# Editing a minibinder against the chemoreceptor deamidase CheD

The target is CheD, a probable chemoreceptor glutamine deamidase from bacteria.

Target sequence: MSDLILGIGEYGVSKTPGSMVKTYALGSCVAVTMYEPNLKIAGMVHVALPESKLNTAKGEQCPGYFADLGVPLLFKEMVRLGCHARGRGLVVKMLGGAAVMAGNDTFNIGKRNILAVKKILWKLGMGPVAEDVGANYSRTVSLHVDTGLVNVSCPGRGQWQI

Starting binder, 76 residues: RFDLEDEGGQEFLLDVDGRKFHAIIDSRAAFLVAKNKKGEAKAVDVKKELSRVFDSREAAREWAEEEAERVKDLIN

This is the structural model for those sequences.
């Protein structure tokens, strides 16, 4: 079994039959999934921050941390592996962006990540066909390579699919 | 024992000497987000080469508070 496990700021693509692309415990971070159903190509990026202008040096070093850079990089890798150059036929979903902490959150990182991902997807000519974003709970996300189904789990809430 | 790899990362809202930070930490990265004097949000990458394992979640929070104190004057 060769599942692809992604941490914060990582992105990757898998074509391995029977495997998953997975990321754990999204709080304010957002996962974007891209799936090509004919070629069975599954990709995900785990972004932590909405815009690279928050830290331009880090954006140059580790662009996957930022929605405005990481989402295009994931898309570029999908195209390199055979997906349509303009994203036709890609199934896009987004998850996360929660407000998981008590107290007055003046930064709104979760909400800002949600908006930033939608903005960059729109610039790429895409939009999510499903989303599970916001709210106040963490999400662990698995994208199944064989099917494109996205399983979401949260302690105390169970599991569901989108 | 509190292993960030097993927990999938942690987030804290911190108040260090009246200055607020949003910390995002996993086994591979630590960011502190704070507003500069102009009110603009900035992220500071906290380079860490030490173990990502803590005695507790509270110890991880205390580490983040110490890092915020160390870098608070760099966010201007």
């Amino acid at each position: 079994m060769s599942d692809l496990i992604l941490g914060i700021g990582e992105y990757g693509v898998s074509k391995t039959p029977g495997s998953m692309v997975k990321t754990y415990a999204l709080g304010s971070c957002v996962a974007v999934t891209m799936y090509e159903p004919n070629l069975k190509i599954a990709g995900m990026v785990h972004v932590a921050l909405p815009e690279s202008k928050l830290n331009t040096a880090k954006g140059e070093q580790c662009p996957g941390y930022f929605a405005d850079l990481g989402v295009p990089l994931l898309f570029k890798e999908m195209v390199r592996l055979g997906c349509h150059a303009r994203g036709r036929g890609l199934v896009v979903k987004m998850l996360g962006g929660a407000a998981v902490m008590a107290g007055n959150d003046t930064f709104n990182i979760g909400k800002r990540n949600i908006l930033a991902v939608k903005k960059i997807l729109w610039k790429l000519g895409m939009g999510p066909v499903a989303e599970d974003v916001g709210a106040n709970y963490s999400r662990t996300v698995s994208l199944h390579v064989d099917t494109g189904l996205v399983n979401v789990s949260c302690p105390g809430r169970g599991q569901w699919q989108i | 024992r509190f292993d960030l790899e097993d927990e999938g990362g942690q987030e804290f809202l911190l108040d260090v000497d009246g200055r607020k930070f949003h910390a995002i930490i996993d086994s591979r990265a630590a960011f502190l987000v704070a507003k500069n004097k102009k009110g603009e949000a900035k992220a500071v990458d906290v380079k860490k080469e030490l173990s990502r394992v803590f005695d507790s979640r509270e110890a991880a929070r205390e580490w983040a508070e110490e890092e915020a104190e160390r870098v608070k004057d760099l966010i201007n």

All structures and outcomes here are computed predictions, not laboratory measurements.

## Trial 1: G9Q

Problem: Would G9Q, in a binder loop, improve on the starting design?

Solution: Probably, yes, and by a large margin. Gly9 has no steady contact with the target, whereas Gln9 rests against target Ile8 and Ala25 and hydrogen-bonds to target His46. An amide side chain seems to suit this spot by supplying both packing and a polar partner, although several other contacts also shift. This variant becomes the reference, the best design so far and the base for further edits.

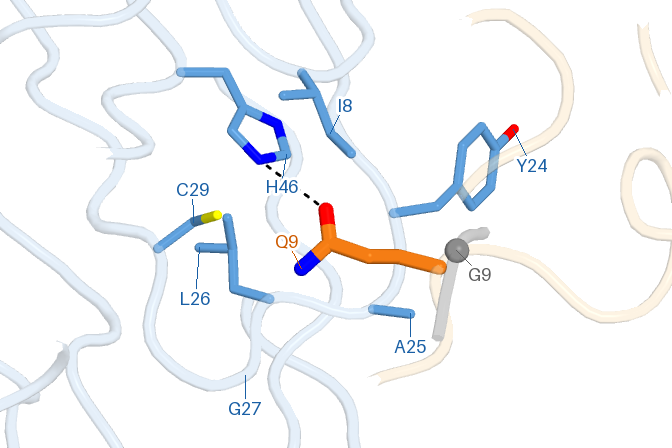
G9Q, with the old residue in gray, the new side chain in orange and target residues, including Ile8, Ala25 and His46, in blue. These views use one predicted model apiece and draw its polar contacts as dashes; only those that persist from model to model count as bonds in the text.

## Trial 2: A41L

Problem: If A41L were adopted in the binder's fourth strand, would it be worth keeping?

Solution: Yes, predicted binding improves. Ala41 only grazes target Leu54 and Arg112, while Leu41 settles against both and also reaches target Phe107. The longer hydrophobic side chain probably fills space that alanine leaves open. Leu41 joins Gln9 in the reference.

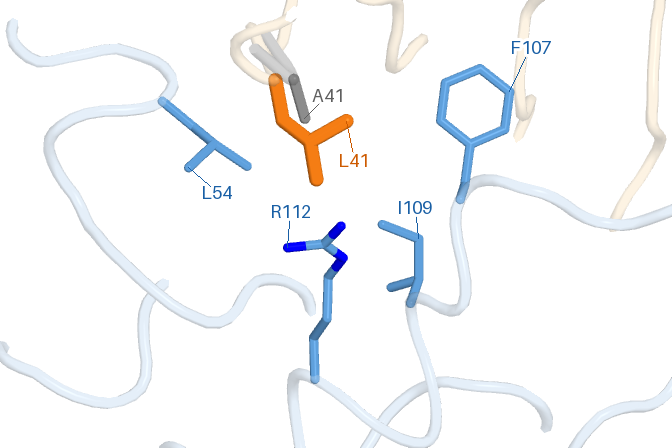
A41L beside target Leu54, Phe107 and Arg112.

## Trial 3: K42W

Problem: What is K42W, the next position along that strand, likely to do to binding?

Solution: Likely diminish it greatly. Lys42 just brushes target Lys53 and Leu54, and Trp42 finds no lasting partner on the target. So small a change in contacts does not explain so large a drop. The reference keeps Lys42.

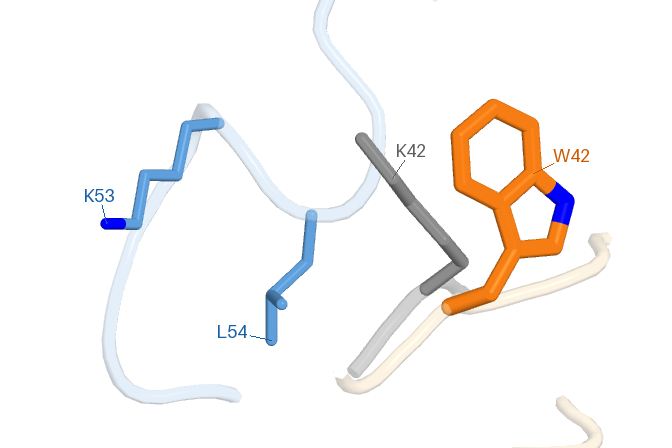
K42W with target Lys53 and Leu54.

## Trial 4: F31I

Problem: Is the binder likely to gain or lose affinity with F31I, in its third strand?

Solution: Likely neither; affinity probably holds. Phe31 lies against target Ile8, Ala48, Leu49 and Tyr65. The smaller Ile31 retains only Tyr65, while binder Ala29 picks up target Ile8. The aromatic ring therefore appears dispensable, but the reference stays as it is.

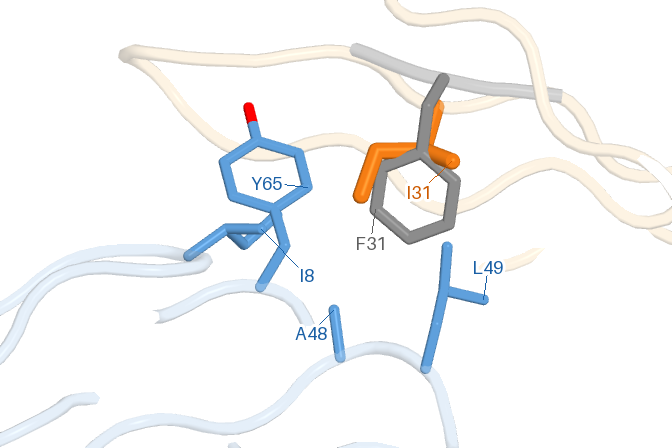
F31I among target Ile8, Ala48, Leu49 and Tyr65.

## Trial 5: D45N

Problem: In the computational model, does the fourth-strand edit D45N tighten or loosen the complex?

Solution: It loosens the modelled complex. Asp45 forms a salt bridge with target Lys58. Asn45 is similar in size and still touches and hydrogen-bonds to that lysine, so the missing negative charge is the likely cost. Asp45 stays.

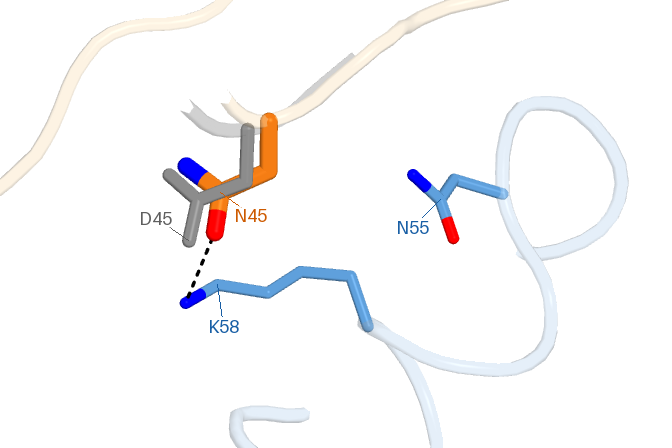
D45N near target Asn55 and Lys58.

## Trial 6: H22Y and K47S

Problem: Is binding gained or reduced with H22Y in the binder's second strand and K47S in a loop?

Solution: Neither; predicted binding is about the same. Tyr22 keeps the histidine's contacts with target Met101, Phe107 and Ile109 and adds target Asp105. Binder position 47 has no steady contact before or after. Contacts elsewhere are both gained and lost, and may balance out. Neither edit is adopted from this trial.

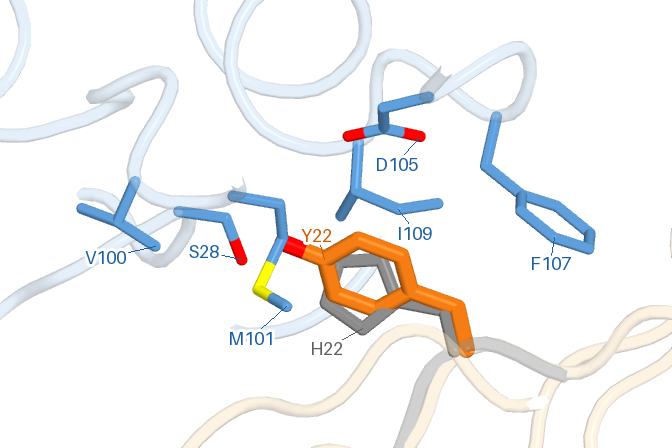
H22Y with target Met101, Asp105, Phe107 and Ile109.

## Trial 7: H22M

Problem: Would H22M make the binder better?

Solution: Probably not; it looks unchanged. Met22 meets the same target residues as His22, namely Met101, Phe107 and Ile109. Taken with the tyrosine variant, this suggests that the hydrophobic patch accepts several sizeable side chains, with or without a ring. The reference retains His22.

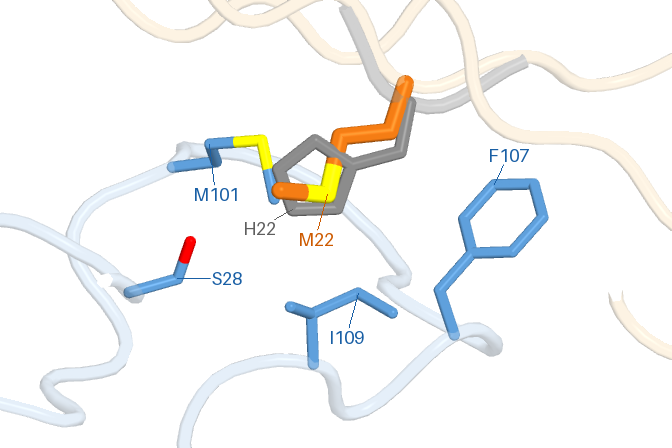
H22M beside target Met101, Phe107 and Ile109.

## Trial 8: A34K

Problem: If A34K were adopted in the binder's third strand, would it be worth keeping?

Solution: No, predicted binding declines sharply. Ala34 makes only glancing contact with target Phe107. The lysine variant cannot be placed reliably on the target, so its contacts offer no explanation. A long, charged side chain may simply not fit where alanine does. Ala34 stays.

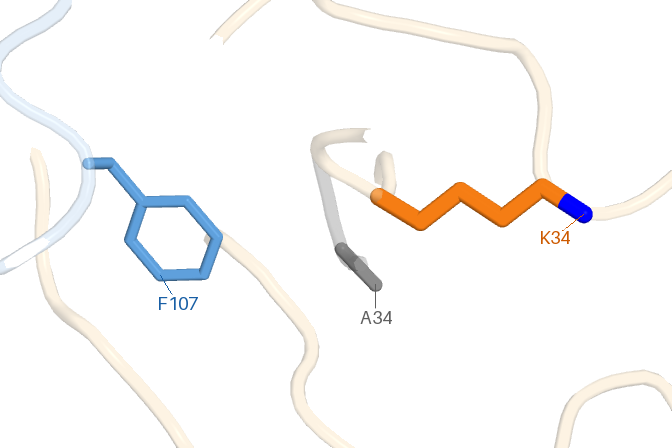
A34K, laid onto the reference's pose, with target Phe107.

## Trial 9: V33L

Problem: What is V33L, in the same strand, likely to do to binding?

Solution: Likely diminish it a great deal. Val33 leans on target Phe107, but Leu33 meets target Leu49 instead. Binder Phe31 trades target Ile8 and Ala48 for Lys58, and binder Lys35 comes close to the likewise positive target Arg112. Leucine is longer and branches farther from the backbone, which may disturb how the strand sits. The edit is dropped.

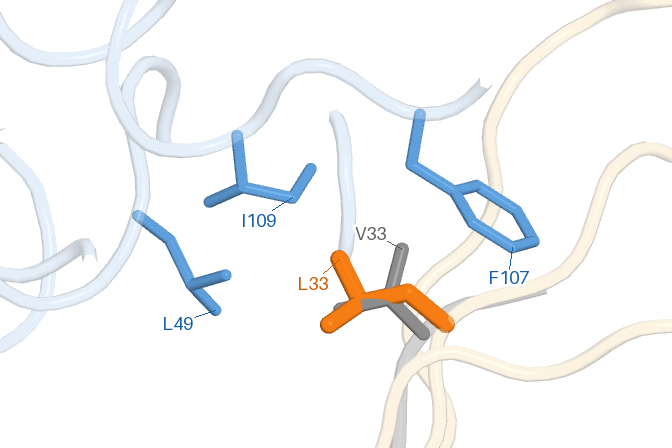
V33L among target Leu49, Phe107 and Ile109.

## Trial 10: V33I and L41A

Problem: Is a variant carrying V33I and L41A likely to gain or lose affinity?

Solution: Likely to lose affinity. Ile33 keeps target Phe107 and adds target Leu49 and Ile109, but Ala41 gives up the leucine's packing against target Leu54, Phe107 and Arg112. Trial 2 suggests that returning to alanine is costly, while the effect of Ile33 cannot be separated here. The reference is unchanged.

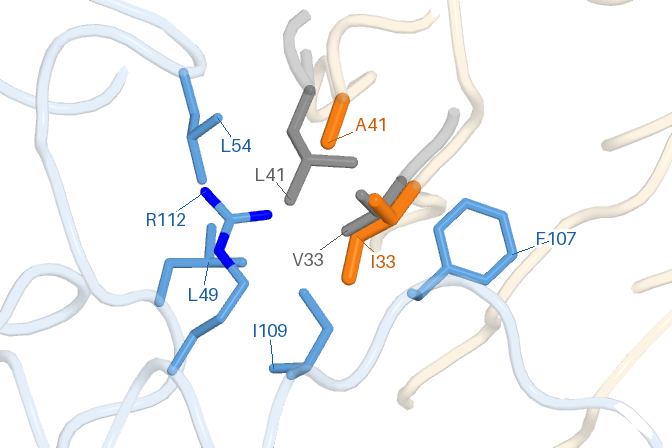
V33I and L41A with target Leu49, Leu54, Phe107, Ile109 and Arg112.

## Trial 11: F31I and K47S

Problem: In the model, do F31I and K47S together tighten or loosen the complex?

Solution: They tighten the modelled complex. Of the phenylalanine's partners, Ile31 again keeps only target Tyr65, which Ser47 now lightly touches. Binder Ala29 gains target Ile8, and binder Lys42 rests on target Leu54 and hydrogen-bonds to the backbone of target Lys53. F31I alone is neutral, as is K47S paired with H22Y, so the benefit may depend on the combination. Both edits enter the reference.

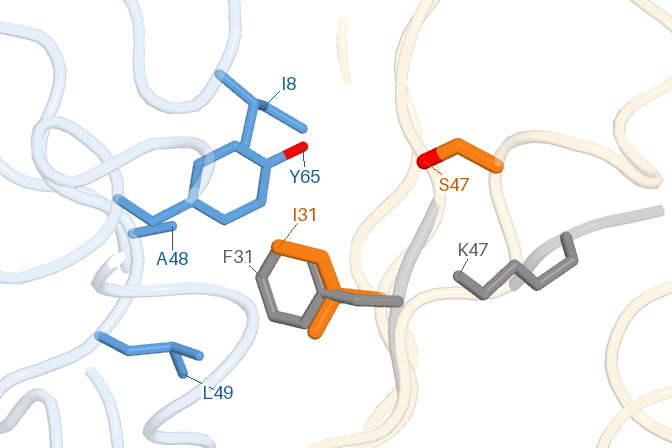
F31I and K47S with target Ile8, Ala48, Leu49 and Tyr65.

## Trial 12: R28N and D45E

Problem: Is binding gained or reduced with the loop edit R28N plus D45E?

Solution: Reduced, according to the prediction. Binder Arg28 and Asp45 form salt bridges with target Glu10 and Lys58, respectively, and neither replacement holds a steady contact. Binder Lys42 also loses its new contacts. Glutamate preserves the charge at position 45, so side-chain length may matter too, but neither edit can be blamed alone. Both are discarded.

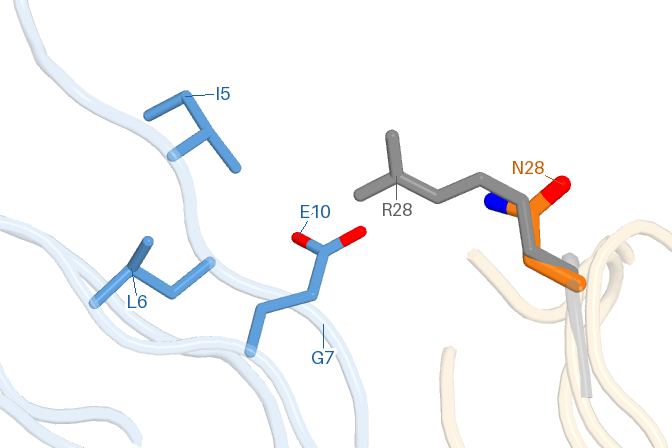
R28N near target Ile5, Leu6, Gly7 and Glu10.

## Trial 13: V33K and L41D

Problem: Would V33K with L41D make the binder better?

Solution: Probably not; it looks far worse. Val33 only skims the target in this reference, while Lys33 presses on target Phe107 and Ile109 and brings its positive charge near target Arg112. Asp41 forms a salt bridge with that arginine but loses the leucine's packing, and binder Lys42 and Ala43 lose hydrogen bonds to target Lys53 and Asn55. Placing charges against a largely hydrophobic surface probably costs more than the bridge returns. Neither edit is kept.

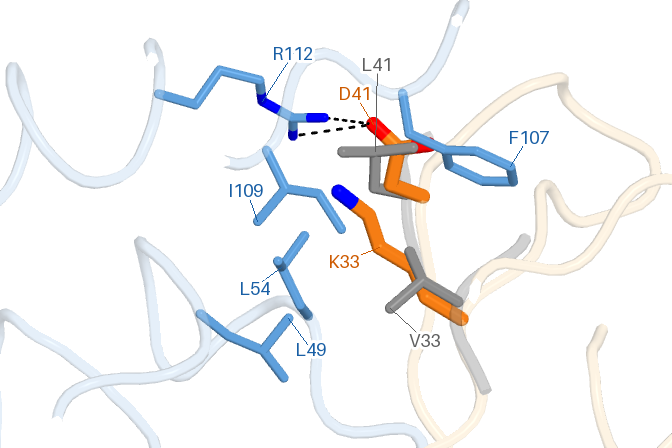
V33K and L41D with target Leu54, Phe107, Ile109 and Arg112.

## Trial 14: Q9N and N76Q

Problem: If Q9N and N76Q were adopted, would they be worth keeping?

Solution: Not especially; predicted binding barely changes. Like Gln9, Asn9 touches target Ile8 and Ala25 and hydrogen-bonds to target His46, so the shorter amide appears to do the same job. Position 76, the binder's last residue, has no steady target contact in either form. The reference stands.

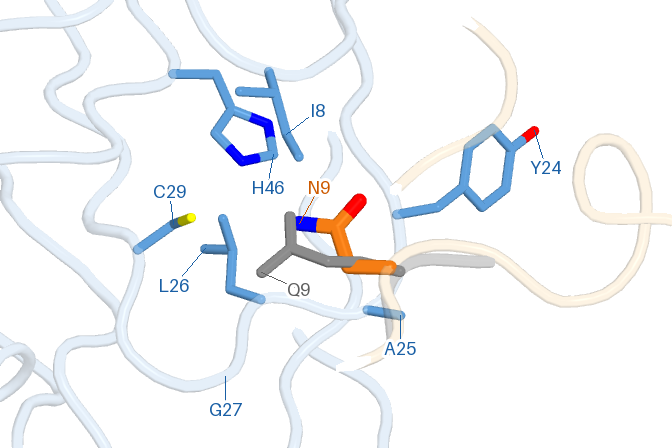
Q9N beside target Ile8, Ala25 and His46.

## Trial 15: K20N

Problem: What is K20N, in the binder's second strand, likely to do to binding?

Solution: Likely nothing. Lys20 and Asn20 both lie against target Phe107, which suggests that this contact needs neither the lysine's charge nor its full length. Lys20 is retained.

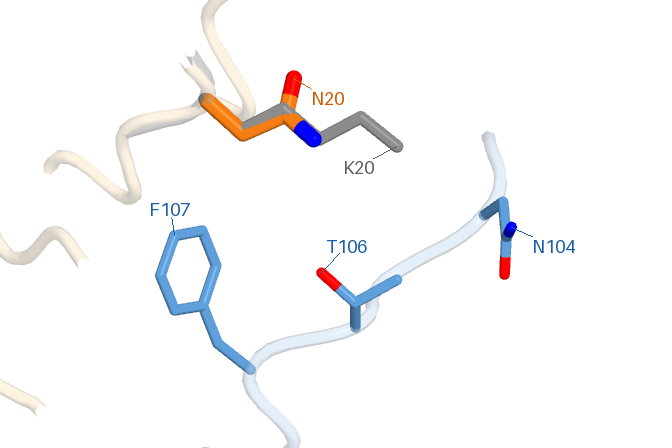
K20N near target Asn104, Thr106 and Phe107.

## Trial 16: L41W

Problem: Is the L41W variant likely to gain or lose affinity?

Solution: Likely to lose affinity. Trp41 keeps target Phe107 and adds Thr106, but leaves target Leu54 and Arg112. Binder Glu11 and His22 also lose touch with target Met101. With alanine apparently too small for this site, tryptophan seems too bulky. Leu41 stays.

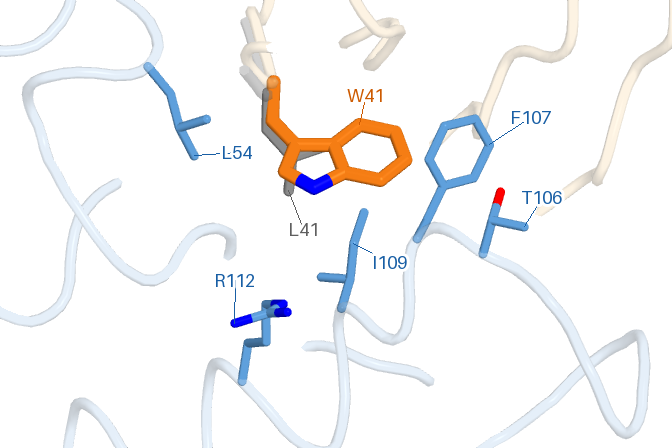
L41W with target Leu54, Thr106, Phe107 and Arg112.

## Trial 17: E11W

Problem: In the model, does E11W, in the binder's first strand, tighten or loosen the complex?

Solution: It loosens the modelled complex greatly. Glu11 hydrogen-bonds to both the backbone and the side chain of target Ser28. Trp11 keeps contact with target Gly27, Val100 and Met101 and adds Leu26, but makes neither bond. The extra nonpolar surface, even with a new bond from binder Gln9 to the backbone of target Gly27, apparently cannot replace them. Glu11 stays.

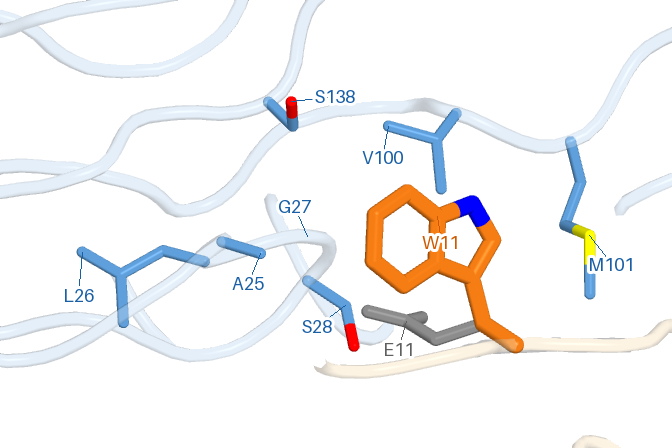
E11W among target Leu26, Gly27, Ser28, Val100 and Met101.

## The final design

The best design overall comes from trial 11. It carries G9Q, F31I, A41L and K47S, ranks far above the start and has a confidently predicted interface.

Final sequence: RFDLEDEGQQEFLLDVDGRKFHAIIDSRAAILVAKNKKGELKAVDVSKELSRVFDSREAAREWAEEEAERVKDLIN

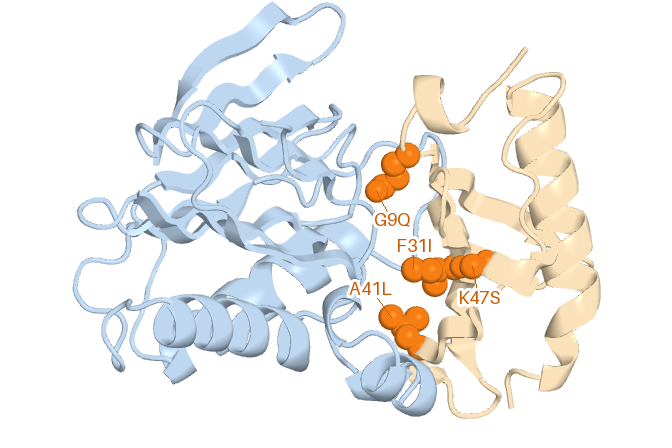
The final complex, with the target in pale blue, the binder in pale orange and the side chains that differ from the start as orange spheres.

## What CheD wants from a binder

The predictions favor well-placed polar groups: an amide at binder position 9 for target His46, and binder Glu11 for target Ser28. They also favor keeping the salt bridges from binder Asp45 to target Lys58 and from binder Arg28 to target Glu10, although Arg28 is never edited alone. Binder Asp26, Lys42 and Ala43 add hydrogen bonds to the target's backbone.

For the surface around target Leu54 and Phe107, the predictions favor a medium-sized hydrophobic residue, leucine, at binder position 41, with compact Val33 and Ala34. Binder positions 20, 22 and 31 are more tolerant, and Ile31 does best alongside Ser47.

On the binder, the predictions argue against tryptophan at 11, 41 or 42, leucine at 33, lysine at 34, charges at 33 and 41 together, and loss of the negative charge at 45.